Mutations in a minibinder against a Clostridiaceae metal-dependent transcriptional regulator

The target was a metal-dependent transcriptional regulator from Clostridiaceae, and the sequence used may represent a single domain of it. The site was a mostly helical surface, bordered by loop residues, on which aliphatic and aromatic side chains lay among polar and charged ones.

Target sequence: MHNIVDSSENYLEAIYRIKLNQQCVRSIDVANFLDLSKASVSRAMKKLKDSKLIDINNDAFIELTEEGKKIATSIYEKHMFLRQFFIKIGVDEAVADKDACKVEHVISEESFEKMKKYFNP

Starting minibinder, 66 residues: SMEELAKEFLREFEERAKKYDPKKAKRLYRRFEHALRVIKETASSEYQFPLLAQGQLEQLIKEARQ

Structure prediction before any mutation:
Amino acid sequence: MHNIVDSSENYLEAIYRIKLNQQCVRSIDVANFLDLSKASVSRAMKKLKDSKLIDINNDAFIELTEEGKKIATSIYEKHMFLRQFFIKIGVDEAVADKDACKVEHVISEESFEKMKKYFNP
Amino acid sequence: SMEELAKEFLREFEERAKKYDPKKAKRLYRRFEHALRVIKETASSEYQFPLLAQGQLEQLIKEARQ
Repeated sequence: MHNIVDSSENYLEAIYRIKLNQQCVRSIDVANFLDLSKASVSRAMKKLKDSKLIDINNDAFIELTEEGKKIATSIYEKHMFLRQFFIKIGVDEAVADKDACKVEHVISEESFEKMKKYFNP
Repeated sequence: SMEELAKEFLREFEERAKKYDPKKAKRLYRRFEHALRVIKETASSEYQFPLLAQGQLEQLIKEARQ
């Protein structure tokens, strides 16, 4: 049994979700969104930048690269689909959201695509 | 098209938000416009856009209710 959560995916998803609500994203916004320390977020942002998943511009704004966007939108799509799926089959909203957060990082692309096709009411 | 779908989502927000505070509803409408623009620019397929847009709609209606 393994519950492996890719922290890079969590950060990328958070950056995208913040961007949906505001024009600019800074490390402090990510820290507040995830309820993490500034130091932890700073190290994570450097790692994501080194991996070319984000850029940080001259004003210290975080921007997703094209690859970062692909990952972030893919994870957020899985989150929203799984959440709605769980709610539709009767799972409590809070439990559905929590379970979606867990599953979105581990479900294979094949399984997810088949679920979308089969359970797209 | 995504542009047409975005217009439909905005109309639905306006309709569902009518019964809440007008100043708050107007601010959230502008946030929804922004969110839809971001989703349009980042969506990898025509199926991704409506799913993410629906999620934003539900979140913003929830905020409008508060």

The starting design met the target through its second and third helices. On helix 2, binder A35, V38 and I39 gathered around target L20, binder R31 and H34 made hydrogen bonds along the target's K19–Q23 segment, and binder T42 engaged target Y16. On helix 3, binder Q48, L51 and L52 lay along the target helix bearing Y76, E77, M80 and F81. All structures and binding effects described here came from computation rather than experiment. Each candidate was made from the running best and compared with it.

1. A35G was computed to be strongly favorable. In helix 2, the methyl group of binder A35 had rested on target L20, whereas glycine made a backbone-to-backbone hydrogen bond with that residue. Removing the side chain probably let the main chains approach more closely. Among other shifts, binder L52 reached target Y16, and binder Q56 exchanged its hydrogen bond to target Y76 for one to N21. This candidate became the running best.

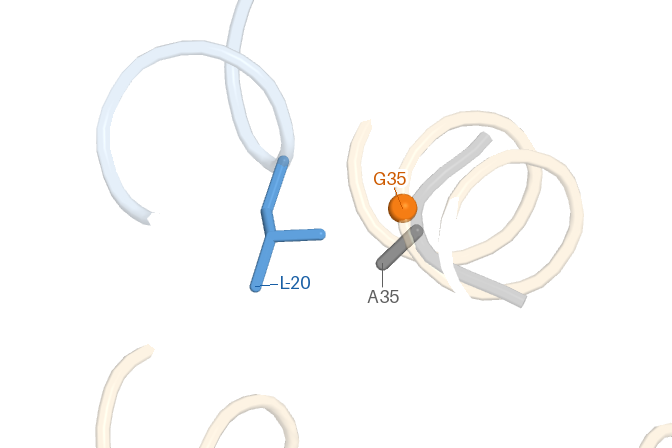
Binder mutation A35G beside target L20, with the old side chain in gray, the new residue in orange and the target in blue. Only one of the repeated predictions is pictured each time, with dashes for its possible hydrogen bonds; only those that persist from model to model count as bonds in the text.

2. R31K/L52Q was predicted to destabilize the complex severely. Binder R31 in helix 2 had hydrogen-bonded to target N21, while L52 in helix 3 had lain against target Y16, T73, Y76 and E77. The variant could not be placed reliably on the target, so its contacts were unknown. A polar amide may have suited the tyrosine-lined patch poorly, but this candidate did not separate the two mutations. Neither was kept.

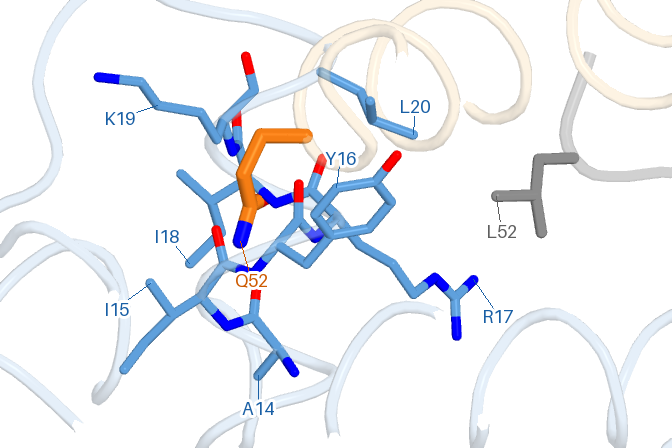
L52Q, with the variant superimposed on the earlier design's pose and target residues A14 through L20 shown.

3. V38I/P50S was expected to enhance affinity. Binder V38 in helix 2 had contacted only target L20, and the larger isoleucine also reached Y16 and K19. Position 50 in helix 3 had no persistent target contact as either residue, although replacing proline can relieve strain in a helix. Binder H34 regained a hydrogen bond to target Q23, and binder Y47 met target K116. Either mutation could have been responsible, and both were carried forward.

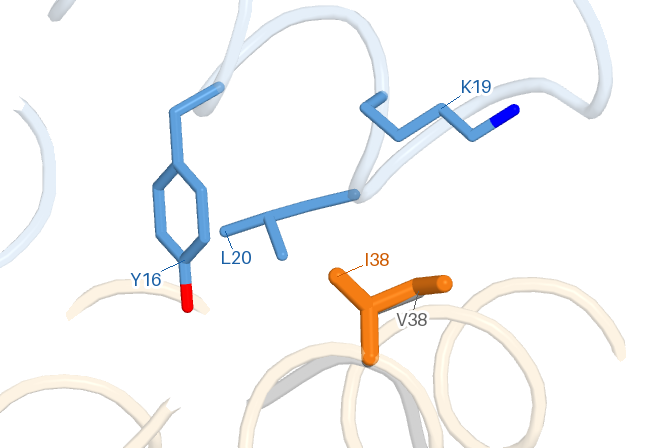
V38I with target Y16, K19 and L20.

4. R31Y/H34T made the design far less likely to bind, by the model. Binder H34 in helix 2 had hydrogen-bonded to target Q23 and to the backbone of K19 and Q22, but the shorter threonine held no lasting contact. Tyrosine at binder position 31 lost the arginine's hydrogen bond to target N21 and only grazed L20 and N21. Loss of this polar network was the likely cause, though each mutation's share was unresolved. The pair was discarded.

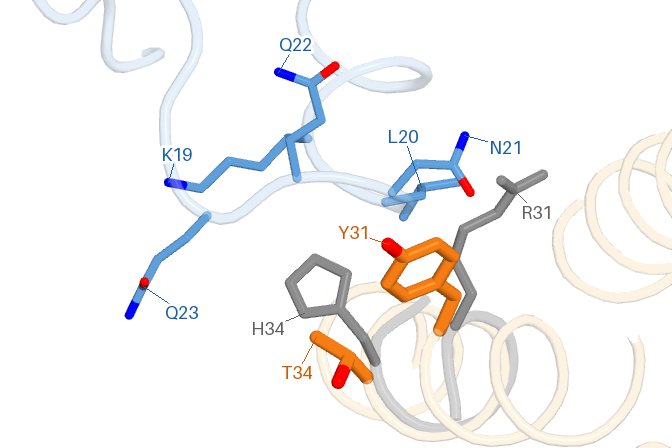
R31Y/H34T with target K19, L20, N21, Q22 and Q23.

5. Q54R was computed to be roughly neutral. Binder Q54 in helix 3 only brushed target Q84, and arginine did the same. The added length and positive charge found no new partner at this edge of the interface, and glutamine was retained.

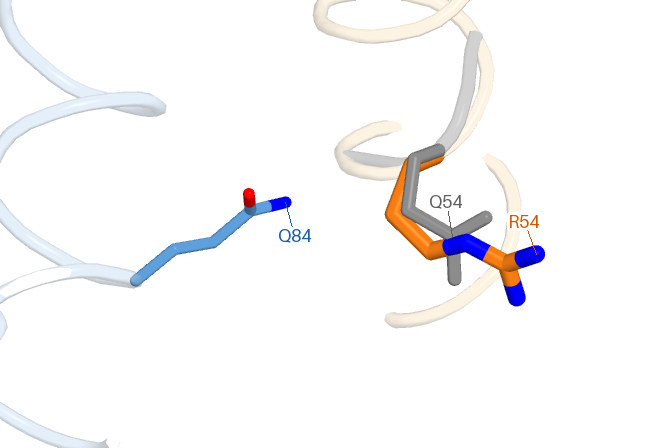
Q54R beside target Q84.

6. L52Q, on its own, was expected to reduce affinity sharply. The binder's leucine had packed against target Y16, Y76 and E77, and with glutamine there was again no dependable binding mode. This mutation was therefore enough to account for the result of candidate 2, leaving the effect of R31K unknown. Burying an amide against the aromatic rings probably carried a desolvation cost that leucine avoided. The running best was unchanged.

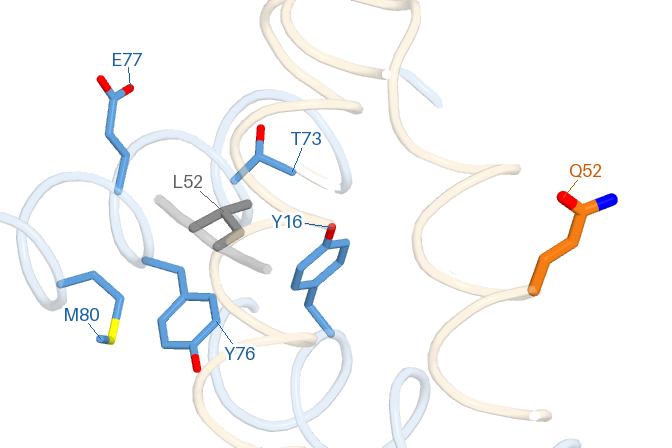
L52Q, overlaid on the earlier design's pose, with target Y16, T73, Y76, E77 and M80.

7. The reversion I38V left the predicted stability of the complex about the same. In this background, the binder's valine contacted target Y16, K19 and L20, just as isoleucine had. Either branched aliphatic residue thus seemed adequate, which suggested that the gain in candidate 3 owed more to P50S, perhaps through the conformation of helix 3. I38 stayed in the running best.

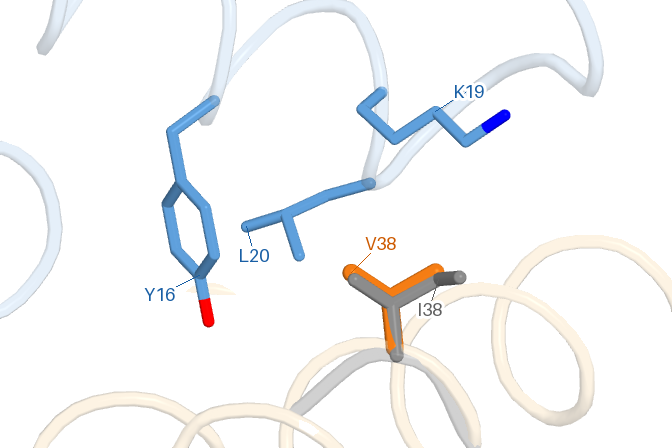
I38V with target Y16, K19 and L20.

8. L52F was predicted to stabilize the complex. The binder's phenylalanine kept the leucine's contacts with target Y16, Y76 and E77 and added T73. Its flat, nonpolar ring plausibly filled the space by the tyrosines more completely. Binder Q59 also gained a hydrogen bond to target N21, while binder I38, T42 and Q48 lost packing against target Y16, K69 and E77, respectively. The mutation was carried forward.

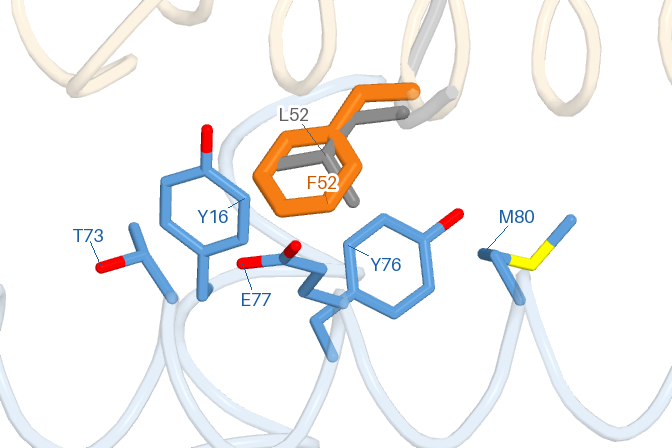
L52F among target Y16, T73, Y76, E77 and M80.

9. F52W was computed to be unfavorable. Tryptophan retained the phenylalanine's partners and extended to target M80, but contacts along helix 2 were rearranged. Binder H34 no longer packed against target L20 and N21, and binder I38 traded target K19 for Y16. The indole may have been too large to fit without shifting the binder, even though it touched more of the target. F52 was retained.

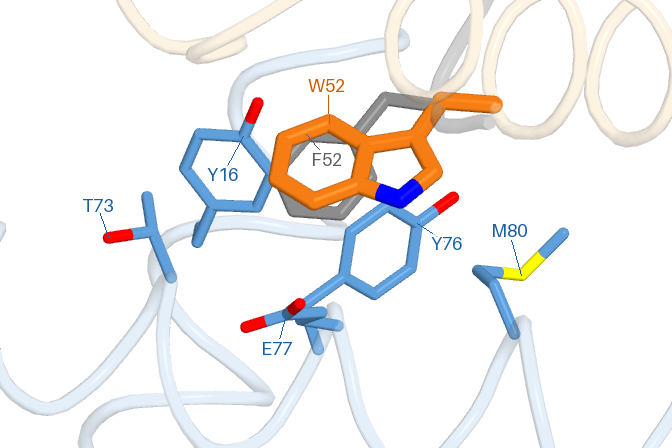
F52W among target Y16, T73, Y76, E77 and M80.

10. Q56L was expected to have little effect on affinity. Binder Q56 in helix 3 had rested on target L20 and hydrogen-bonded to N21, whereas leucine made only glancing contact with them. Binder R31 and H34 also lost some packing in this region. These interactions apparently contributed little on balance, and the mutation was not adopted.

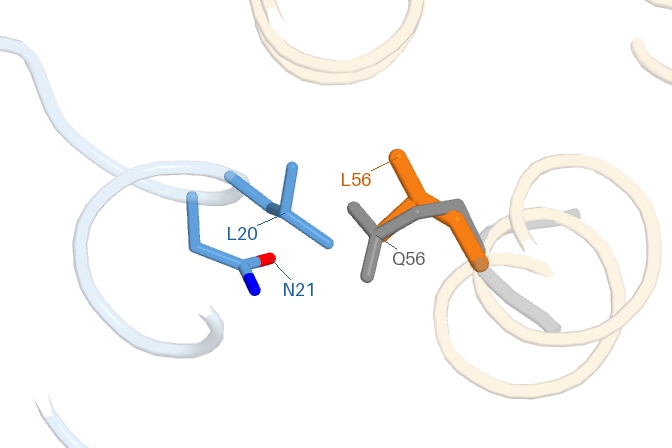
Q56L beside target L20 and N21.

11. With Q56Y, the design was less likely to bind, by the model. Tyrosine kept the glutamine's interactions, packed against target N21 and added a hydrogen bond to the backbone of L20. Meanwhile, binder R31 lost its packing and Q59 its hydrogen bond with target N21. The ring may have crowded its neighbors, but the contacts did not clearly explain the result. Q56 remained.

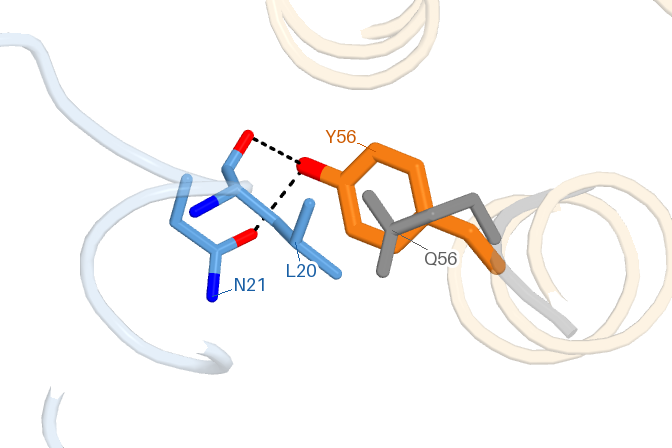
Q56Y beside target L20 and N21.

12. Q59S was predicted neither to stabilize nor to destabilize the complex appreciably. Binder Q59 in helix 3 had hydrogen-bonded to target N21, and the shorter serine made no sustained contact. That bond was probably worth little, as is common where water can replace a polar partner. The running best kept Q59.

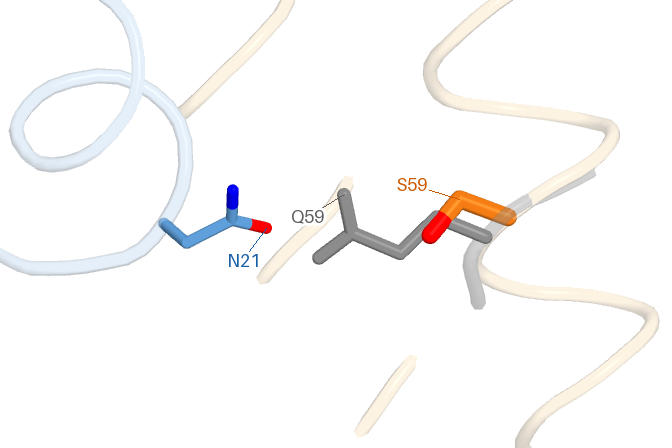
Q59S beside target N21.

13. G35I was computed to be strongly unfavorable. In the running best, binder G35 touched target L20 only lightly. Isoleucine packed directly against that leucine, and binder R31 and H34 lost packing nearby. The same losses had been tolerated in candidate 10, so the likelier cause was the branched side chain holding helix 2 away from the target. This agreed with the earlier preference for glycine over alanine, and G35 was kept.

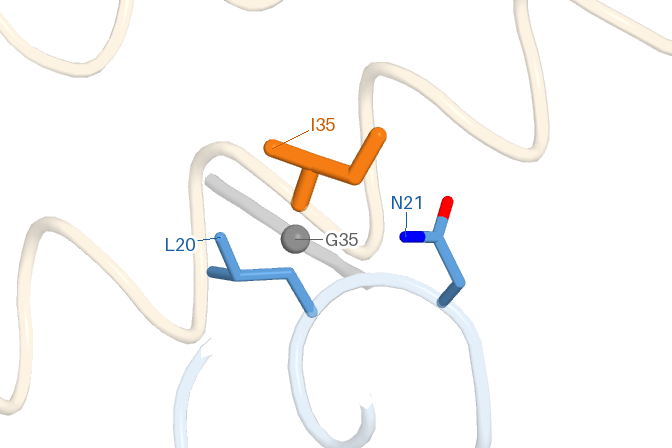
G35I with target L20 and N21.

14. R37T left the expected affinity essentially unchanged. Binder R37 in helix 2 had only skimmed target Q23, and threonine had no regular contact with the target. The long, charged side chain appeared to add little at this peripheral position. The mutation was not carried forward.

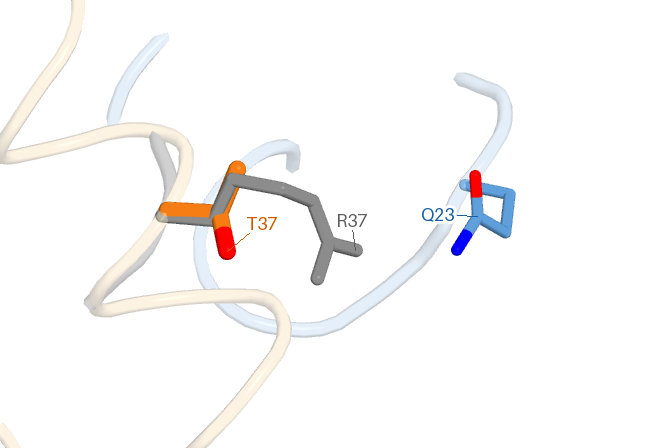
R37T near target Q23.

15. The K40A candidate was about as likely to bind as the running best, by the model. Neither lysine nor alanine at this position in the binder's helix 2 engaged the target consistently. Both residues suit a helix, so the exchange probably disturbed little. K40 was retained.

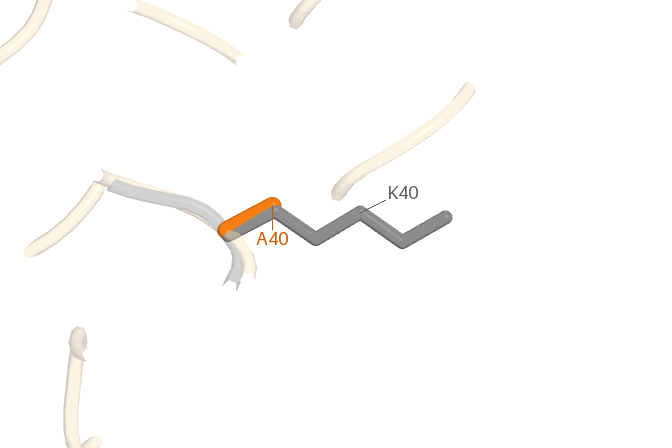
K40A, with no target residue near enough to be drawn.

16. K62Y was computed to make little difference. Binder K62 in helix 3 had formed a salt bridge with target E93 while lying near the positively charged target R83. Tyrosine settled against neither, and the hydrogen bond from binder Q59 to target N21 was also lost. Removing an attraction and a repulsion together may have had offsetting effects. The lysine stayed.

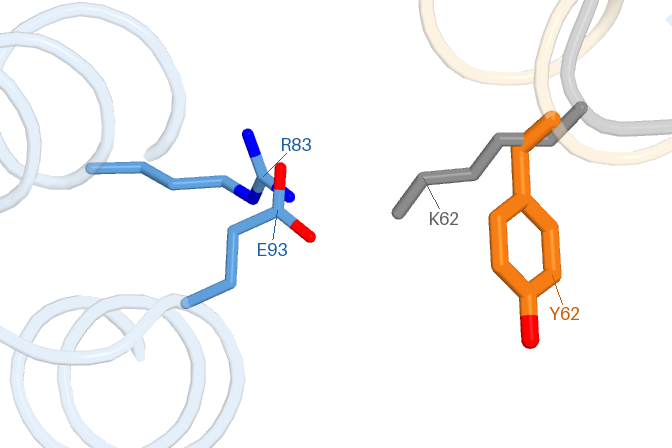
K62Y with target R83 and E93.

17. R37Q had no clear effect on the predicted stability of the complex. Glutamine gave up the marginal contact between binder R37 and target Q23 and formed no lasting replacement. As with threonine, the result suggested that the interface did not depend on this arginine. The running best was unchanged.

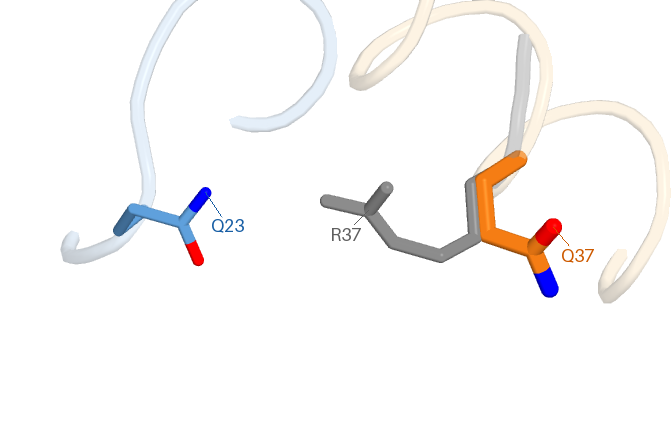
R37Q near target Q23.

18. Q56E was expected to leave affinity much as it was. Glutamate, similar in shape to glutamine, preserved the packing against target L20 and the hydrogen bond to N21, while binder Q48 regained packing against target E77. The position thus seemed to accept a negative charge more readily than an aromatic ring. The mutation was not adopted.

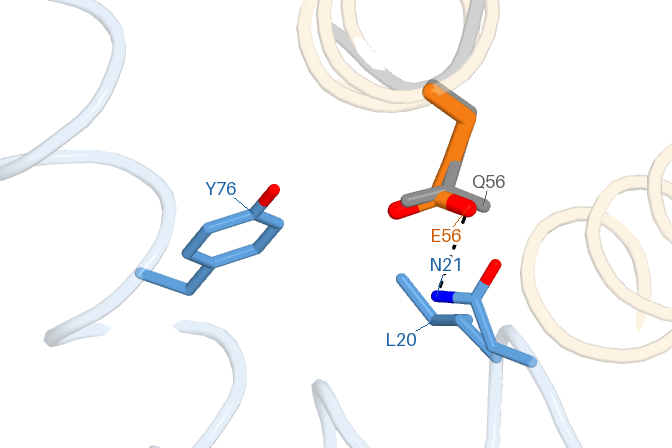
Q56E with target L20, N21 and Y76.

The best design overall was candidate 8, which carried A35G/V38I/P50S/L52F. By the model, it was far more likely to bind than the starting design, and its interface was predicted with confidence.

Final sequence: SMEELAKEFLREFEERAKKYDPKKAKRLYRRFEHGLRIIKETASSEYQFSLFAQGQLEQLIKEARQ

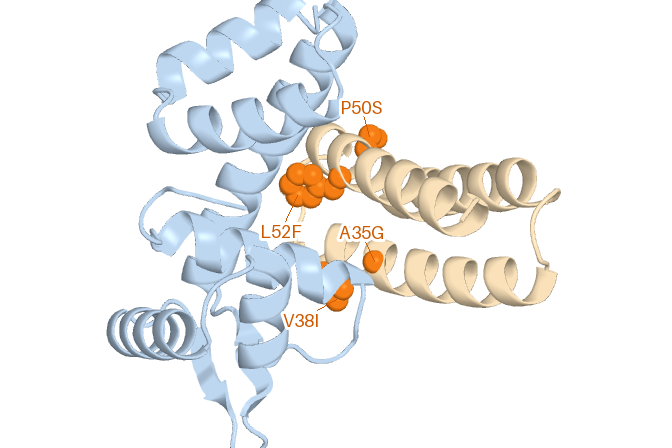
The final complex, with the target in pale blue, the binder in pale orange and side chains differing from the start as orange spheres.

For this target, the predictions favored a close fit at two neighboring patches. At target L20, they favored glycine at binder position 35, with valine or isoleucine at 38, and the R31/H34 pair supplying hydrogen bonds to the target's K19–Q23 segment. At the patch formed by target Y16, T73, Y76 and E77, they favored a hydrophobic residue at binder position 52, with phenylalanine ahead of both leucine and tryptophan. Serine appeared preferable to proline at binder position 50, on indirect evidence. Binder I39, T42, Y47, Q48 and L51 completed the modelled interface but were never varied.

Binder positions 37, 40, 54, 59 and 62 tolerated the substitutions tried without predicted gain, and position 56 accepted glutamine, glutamate or leucine. The changes to avoid in the binder, according to the predictions, were added bulk at 35, a polar amide at 52 and joint loss of the R31 and H34 hydrogen bonds, followed by tryptophan at 52 and tyrosine at 56.